Scientist: What is the target?

Colleague: A bacterial cupin type-1 domain-containing protein, possibly just one domain of it. The site is a patch of strands and neighbouring loops, and the binder is a nanobody.

Scientist: Here is the target: MLNVLQGIPYQAEGMGKRKLVDEKHLLVMQIALRAGQAVPQHNANSNVHLLVLSGEVTVTIDNDGHMLKQGDLLAVAFKSAMSIKNIGAQEATFLVIKTPNPCEMQK

And the starting nanobody: QVQLQESGGGLVQPGGSLRLSCAASGSTAGILFLGWYRQPPGKQREWVATIIGKSLLVYADSVKGRFAISRDNAKNTVYLQMNDLKPEDTAVYYCNAYSGGRDSWGQGTQVTVSS

Structure prediction before any mutation:
């Protein structure tokens, strides 16, 4: 059993991340952002769901904006251009849930 | 690179209004977040309002309902309309743009609200 709210991988510089599940049909990453930190823009390499566990983050999906709070779940389709930033003053952490694992998308 | 220049700060009485402007120049086409922060005297810089992507406007709770952010894409300018100003709004206001994985900041404009 893993409590994802313990040992959250905040970093002094750049985003923190850890891998929680790495299986054929499912990749789960946890991202930790201090104030002002971001996940740089990139194309989603699988079908993604973002689940905010604490704090708030802002997301762009193909230039459409979203503000996510604790408990919000947002779908991001494969190949969409996605960026994520913590523009607030508080730490934020969220899950990046990928179905299937990205390695299966390139086969 | 994005360069940012704020203007419109000044001294105003409580309950008054000001409109801040921020002109953006350089590589502006890739801006994902464009907005305003402020630094009150002796405190850390704090977020105020942001335009996210094409059209999502978001505000800090302390200014929601009193401040309005907008942009003029033809002029590459973002505005902050500040109404019902309070002494707590006294700060240096900074324009911010996030583009290419990098934050750009203006030099700041002073807003002073005094009774």
């Amino acid at each position: 059993m893993l409590n994802v709210l313990q040992g959250i991988p905040y970093q002094a510089e750049g985003m923190g991340k850890r891998k929680l599940v790495d299986e054929k049909h499912l990749l789960v990453m946890q991202i930790a952002l201090r104030a002002g930190q971001a996940v740089p823009q990139h194309n989603a390499n699988s079908n993604v769901h973002l689940l905010v566990l604490s704090g708030e983050v802002t997301v762009t999906i193909d230039n459409d904006g979203h503000m996510l709070k604790q408990g919000d779940l947002l779908a991001v389709a494969f190949k969409s251009a996605m960026s994520i930033k913590n523009i607030g003053a508080q730490e934020a952490t969220f899950l990046v849930i990928k179905t299937p694992n990205p390695c299966e998308m390139q086969k | 690179q994005v360069q940012l220049q704020e203007s419109g700060g000044g001294l105003v009485q409580p309950g008054g209004s000001l409109r801040l402007s921020c002109a953006a120049s350089g590589s502006t086409a890739g801006i994902l977040f464009l907005g305003w922060y402020r630094q009150p005297p002796g405190k850390q810089r704090e977020w105020v309002a942001t335009i996210i992507g094409k059209s999502l406007l978001v505000y800090a709770d302390s200014v929601k309902g009193r401040f309005a952010i907008s942009r003029d894409n033809a002029k590459n300018t973002v505005y902050l309309q500040m109404n019902d100003l309070k002494p707590e709004d006294t700060a240096v206001y900074y324009c911010n743009a996030y583009s290419g994985g990098r934050d750009s900041w203006g030099q700041g404009t002073q807003v002073t609200v005094s009774s």

Numbering runs sequentially along each chain, not by an antibody scheme. How are candidates judged?

Colleague: Each is compared with the best design so far, the reference. All structures and binding outcomes are computed, not measured.

Scientist: What does F33Y/G53P do, in CDR1 and CDR2?

Colleague: It is predicted to bind much more weakly. In the reference, the binder's F33 rests against target T58, T60, K85 and I87, while G53 grazes target T60 and N63. The candidate has no reliable placement. The added hydroxyl or proline's rigid backbone could be responsible.

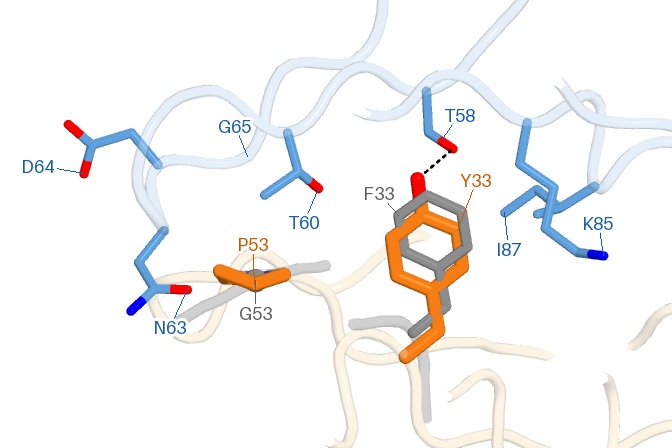
F33Y/G53P near target T58, T60, N63, K85 and I87, with old side chains gray, new ones orange and target residues blue. These views use one predicted model apiece and draw its polar contacts as dashes; the description keeps to bonds found in a majority of the models.

Scientist: And Y98W, in CDR3?

Colleague: The modelled interface improves. Tyrosine lies against target A38 and K85; tryptophan keeps both and reaches P40 and S83. Its broader ring probably covers more surface, although the binder's F33 loses target T60. This becomes the reference.

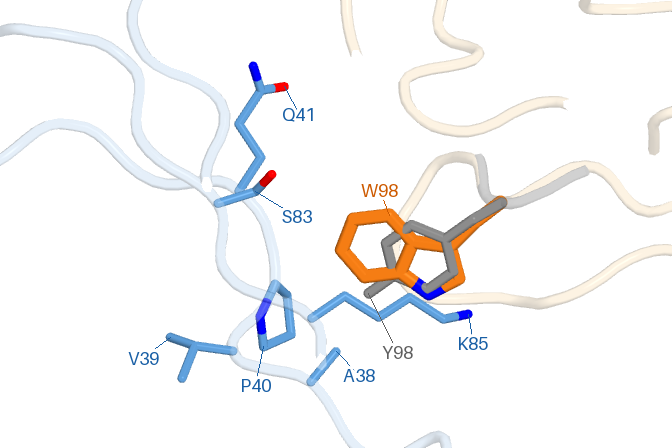
Y98W with target A38, P40, S83 and K85.

Scientist: What about I52Q, in CDR2?

Colleague: That is predicted to weaken binding greatly. Isoleucine touches target T58, whereas with glutamine no dependable binding arrangement emerges. A longer, polar side chain may be ill suited to this spot.

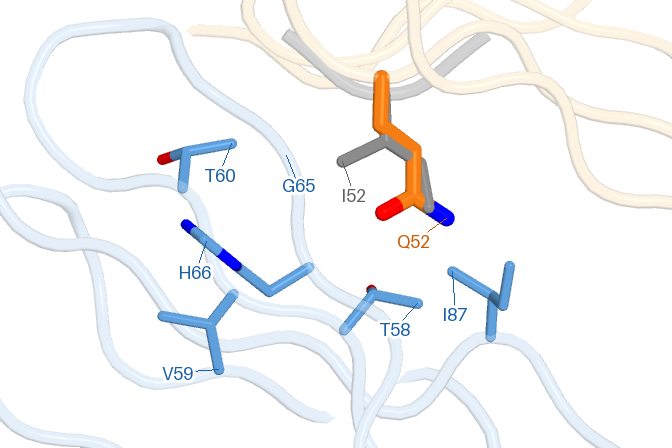
I52Q overlaid on the reference pose, beside target T58, T60 and G65.

Scientist: And I52V?

Colleague: The modelled interaction gets much stronger. Valine keeps target T58 and adds G65. The binder's F33 also regains target T60, and its L56 reaches M67. Removing one carbon may let the loop settle closer. The change carries forward.

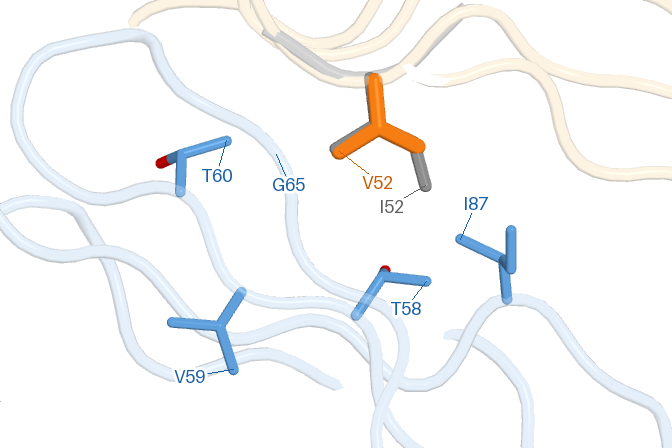
I52V with target T58, T60 and G65.

Scientist: How does V52L/V58P fare?

Colleague: The modelled interface deteriorates sharply. The binder's V52 meets target T58 and G65, and its V58, also in CDR2, meets M67; the candidate finds no convincing position. Leucine may crowd the site, or proline may distort the backbone.

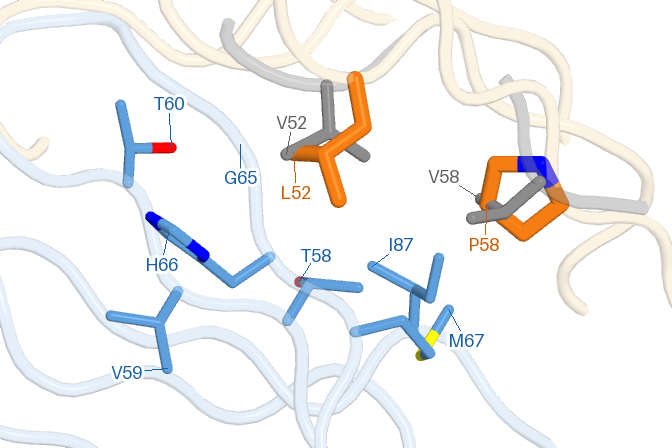
V52L/V58P near target T58, G65 and M67.

Scientist: What about V52D?

Colleague: It is predicted to bind far more weakly, with no trustworthy pose. Aspartate is near valine's size, but burying a charge against target T58 and G65 would probably be costly.

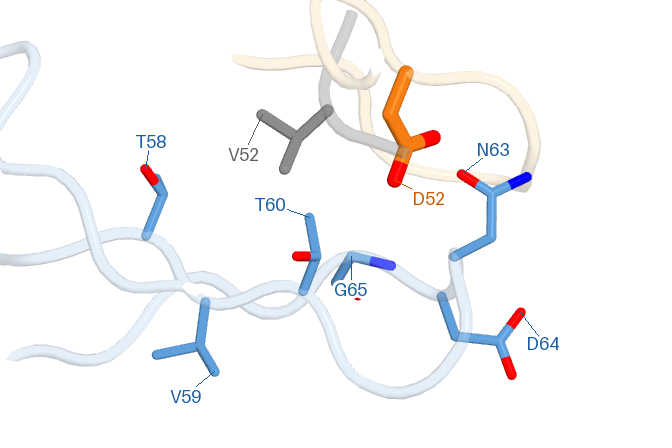
V52D overlaid on the reference pose, beside target T58, D64 and G65.

Scientist: And L32D/K54Y, in CDR1 and CDR2?

Colleague: The pair is predicted to weaken binding. Leucine touches target Q41, while aspartate instead hydrogen-bonds to T60 and S83. Tyrosine preserves lysine's backbone hydrogen bond with target N63, and the binder's F33 trades target I87 for S83. The new bonds may not repay the cost of stripping water from aspartate, but neither change is isolated.

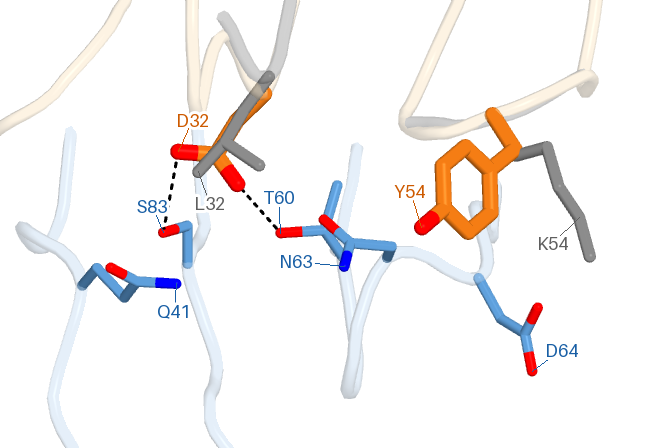
L32D/K54Y with target Q41, T60, N63 and S83.

Scientist: What does G53N do?

Colleague: The modelled interaction gets much weaker. Where glycine only brushes target T60 and N63, asparagine presses against them and hydrogen-bonds to the backbone of D62 and D64. However, the binder's K54 loses its backbone bond with N63, and V52 loses target G65. The side chain seems to displace its neighbours.

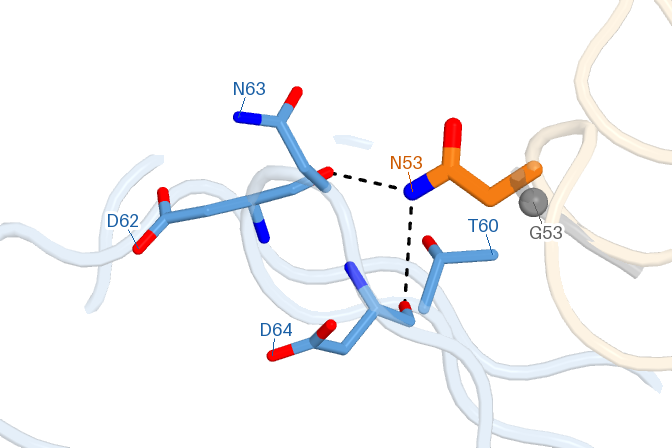
G53N with target T60, D62, N63 and D64.

Scientist: And G53L?

Colleague: It is predicted to bind more weakly. Leucine contacts target T60, N63 and D64, but the same contacts of the binder's K54 and V52 disappear, and L56 leaves target M67. That suggests a problem of space or backbone shape, regardless of polarity.

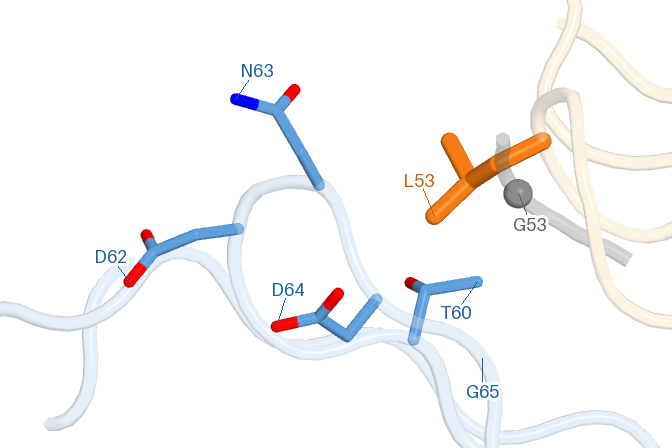
G53L with target T60, N63, D64 and G65.

Scientist: What about F33P?

Colleague: The modelled interface deteriorates badly. Phenylalanine spans target T58, T60, K85 and I87; with proline, the complex has no credible arrangement. Proline has little reach and lacks a backbone NH, so it may upset the shape of CDR1.

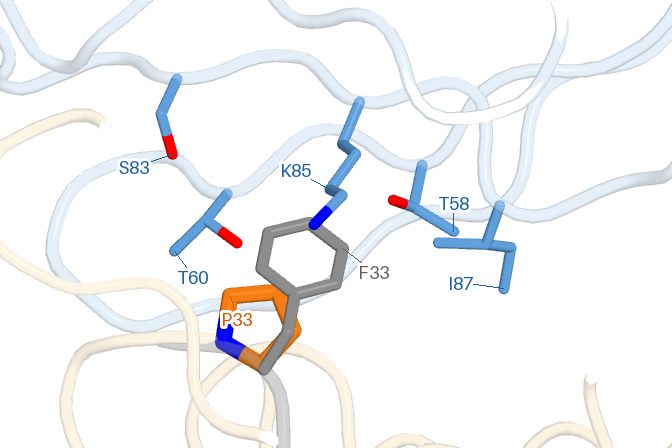
F33P with target T58, T60, K85 and I87.

Scientist: How about G53E?

Colleague: It is predicted to weaken binding severely. Glutamate leans on target T60 and N63, but the binder's K54 again loses its backbone bond, and L56 loses target M67. A negative charge near target D62 and D64 may compound the crowding.

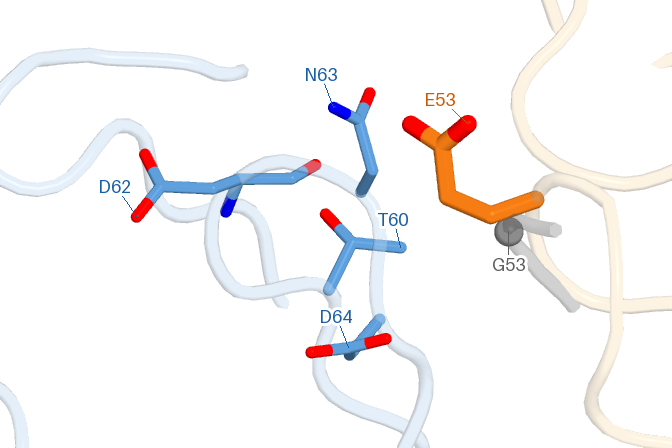
G53E with target T60, D62, N63 and D64.

Scientist: And L56N, in CDR2?

Colleague: The modelled interaction becomes far weaker. Leucine lies along target G65, H66 and M67. Asparagine retains only G65, hydrogen-bonding to its backbone, and the binder's F33 loses target I87. Nonpolar coverage appears to be worth more here than that bond.

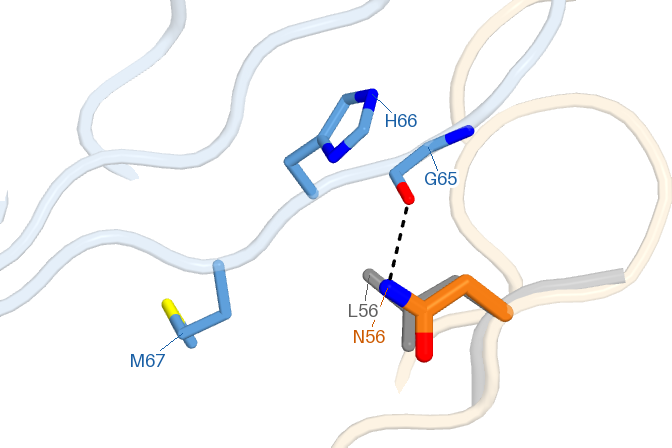
L56N with target G65, H66 and M67.

Scientist: What does S99T do, in CDR3?

Colleague: It is predicted to bind more tightly. Serine has no persistent target contact and threonine only skims target Q41, but the binder's G100 gains a backbone hydrogen bond with Q41. The branched side chain may steady the loop in a useful shape. Although the binder's L56 loses target M67 and W98 loses P40, this is the new reference.

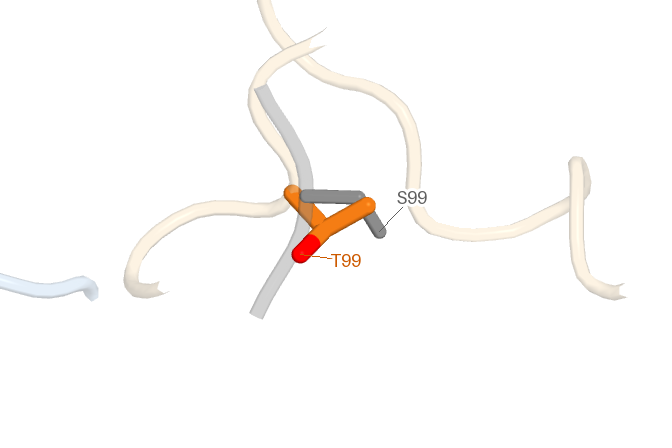
S99T, with no target residue close enough to draw.

Scientist: And F33L/D103E, in CDR1 and CDR3?

Colleague: Together they are predicted to strengthen binding. Leucine keeps target K85 but gives up phenylalanine's contacts with T58, T60 and I87. Glutamate maintains aspartate's salt bridge to K85, perhaps with better geometry given its longer reach. The contacts don't explain the gain, and neither change can be credited alone. Both carry forward.

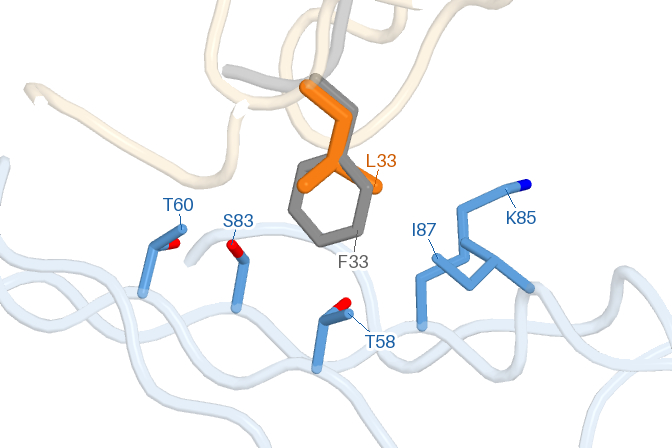
F33L with target T58, T60, K85 and I87.

Scientist: What about T28V, in CDR1?

Colleague: Predicted binding is essentially unchanged. Neither residue makes lasting contact with the target, so replacing a hydroxyl with a methyl probably matters little. The reference keeps threonine.

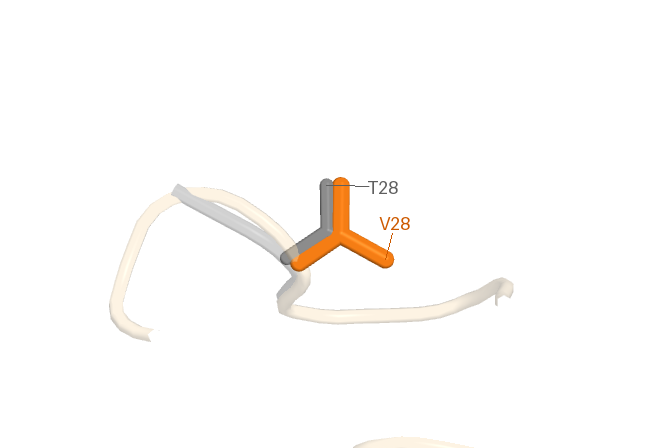
T28V, with no target residue near enough to show.

Scientist: And G53P/E103Y?

Colleague: The modelled interface deteriorates greatly. The reference has G53 lightly touching target T60, N63 and G65, and E103 paired with target K85; the candidate cannot be placed reliably. Tyrosine cannot form that salt bridge and proline may reshape CDR2, but their effects can't be separated.

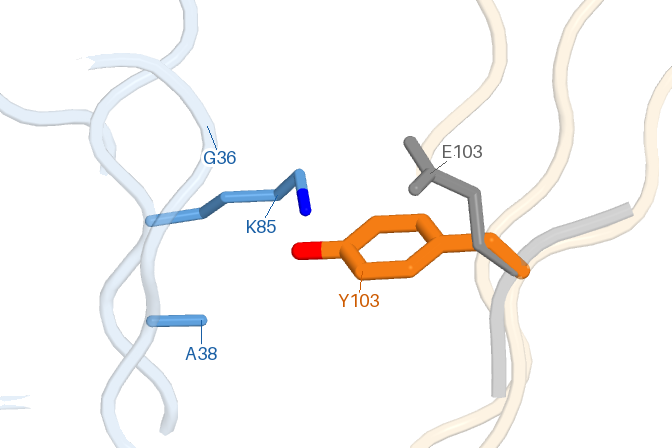
E103Y overlaid on the reference pose, beside target G36, A38 and K85.

Scientist: Which design is best overall?

Colleague: The one carrying F33L/I52V/Y98W/S99T/D103E. It is predicted to bind much more tightly than the start, with a confidently modelled interface.

Its sequence is: QVQLQESGGGLVQPGGSLRLSCAASGSTAGILLLGWYRQPPGKQREWVATIVGKSLLVYADSVKGRFAISRDNAKNTVYLQMNDLKPEDTAVYYCNAWTGGRESWGQGTQVTVSS

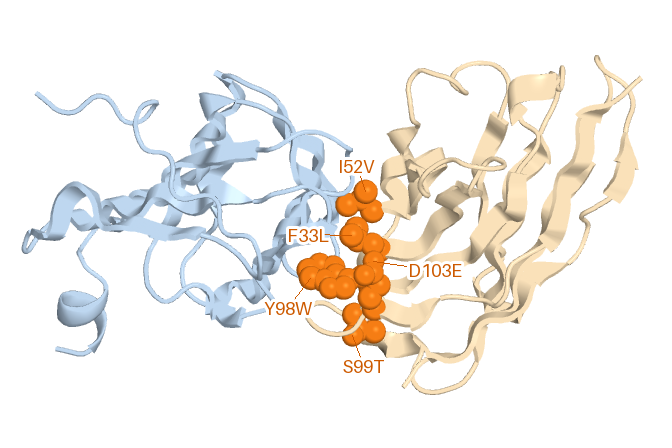
The final complex, with the target pale blue, the binder pale orange and side chains that differ from the start as orange spheres.

Scientist: So what does this target want from a binder?

Colleague: The predictions favor surrounding target K85 with tryptophan at binder position 98, a nonpolar residue such as leucine at 33 and an acidic partner at 103. In CDR2 they favor a small, nonpolar valine at 52 against target T58 and G65, leucine at 56 along G65 and H66, and glycine at 53, which appears to let the binder's K54 bond to the backbone of target N63. Threonine at 99 seems to support a similar bond from G100 to target Q41. The binder's L32, V58 and framework W47 complete the interface against target Q41, M67 and I87, respectively.

The predictions argue against side chains at 53, polar replacements at 52 or 56, and proline at 33. Extra side-chain hydrogen bonds are no guarantee of improvement when existing packing or backbone bonds are lost.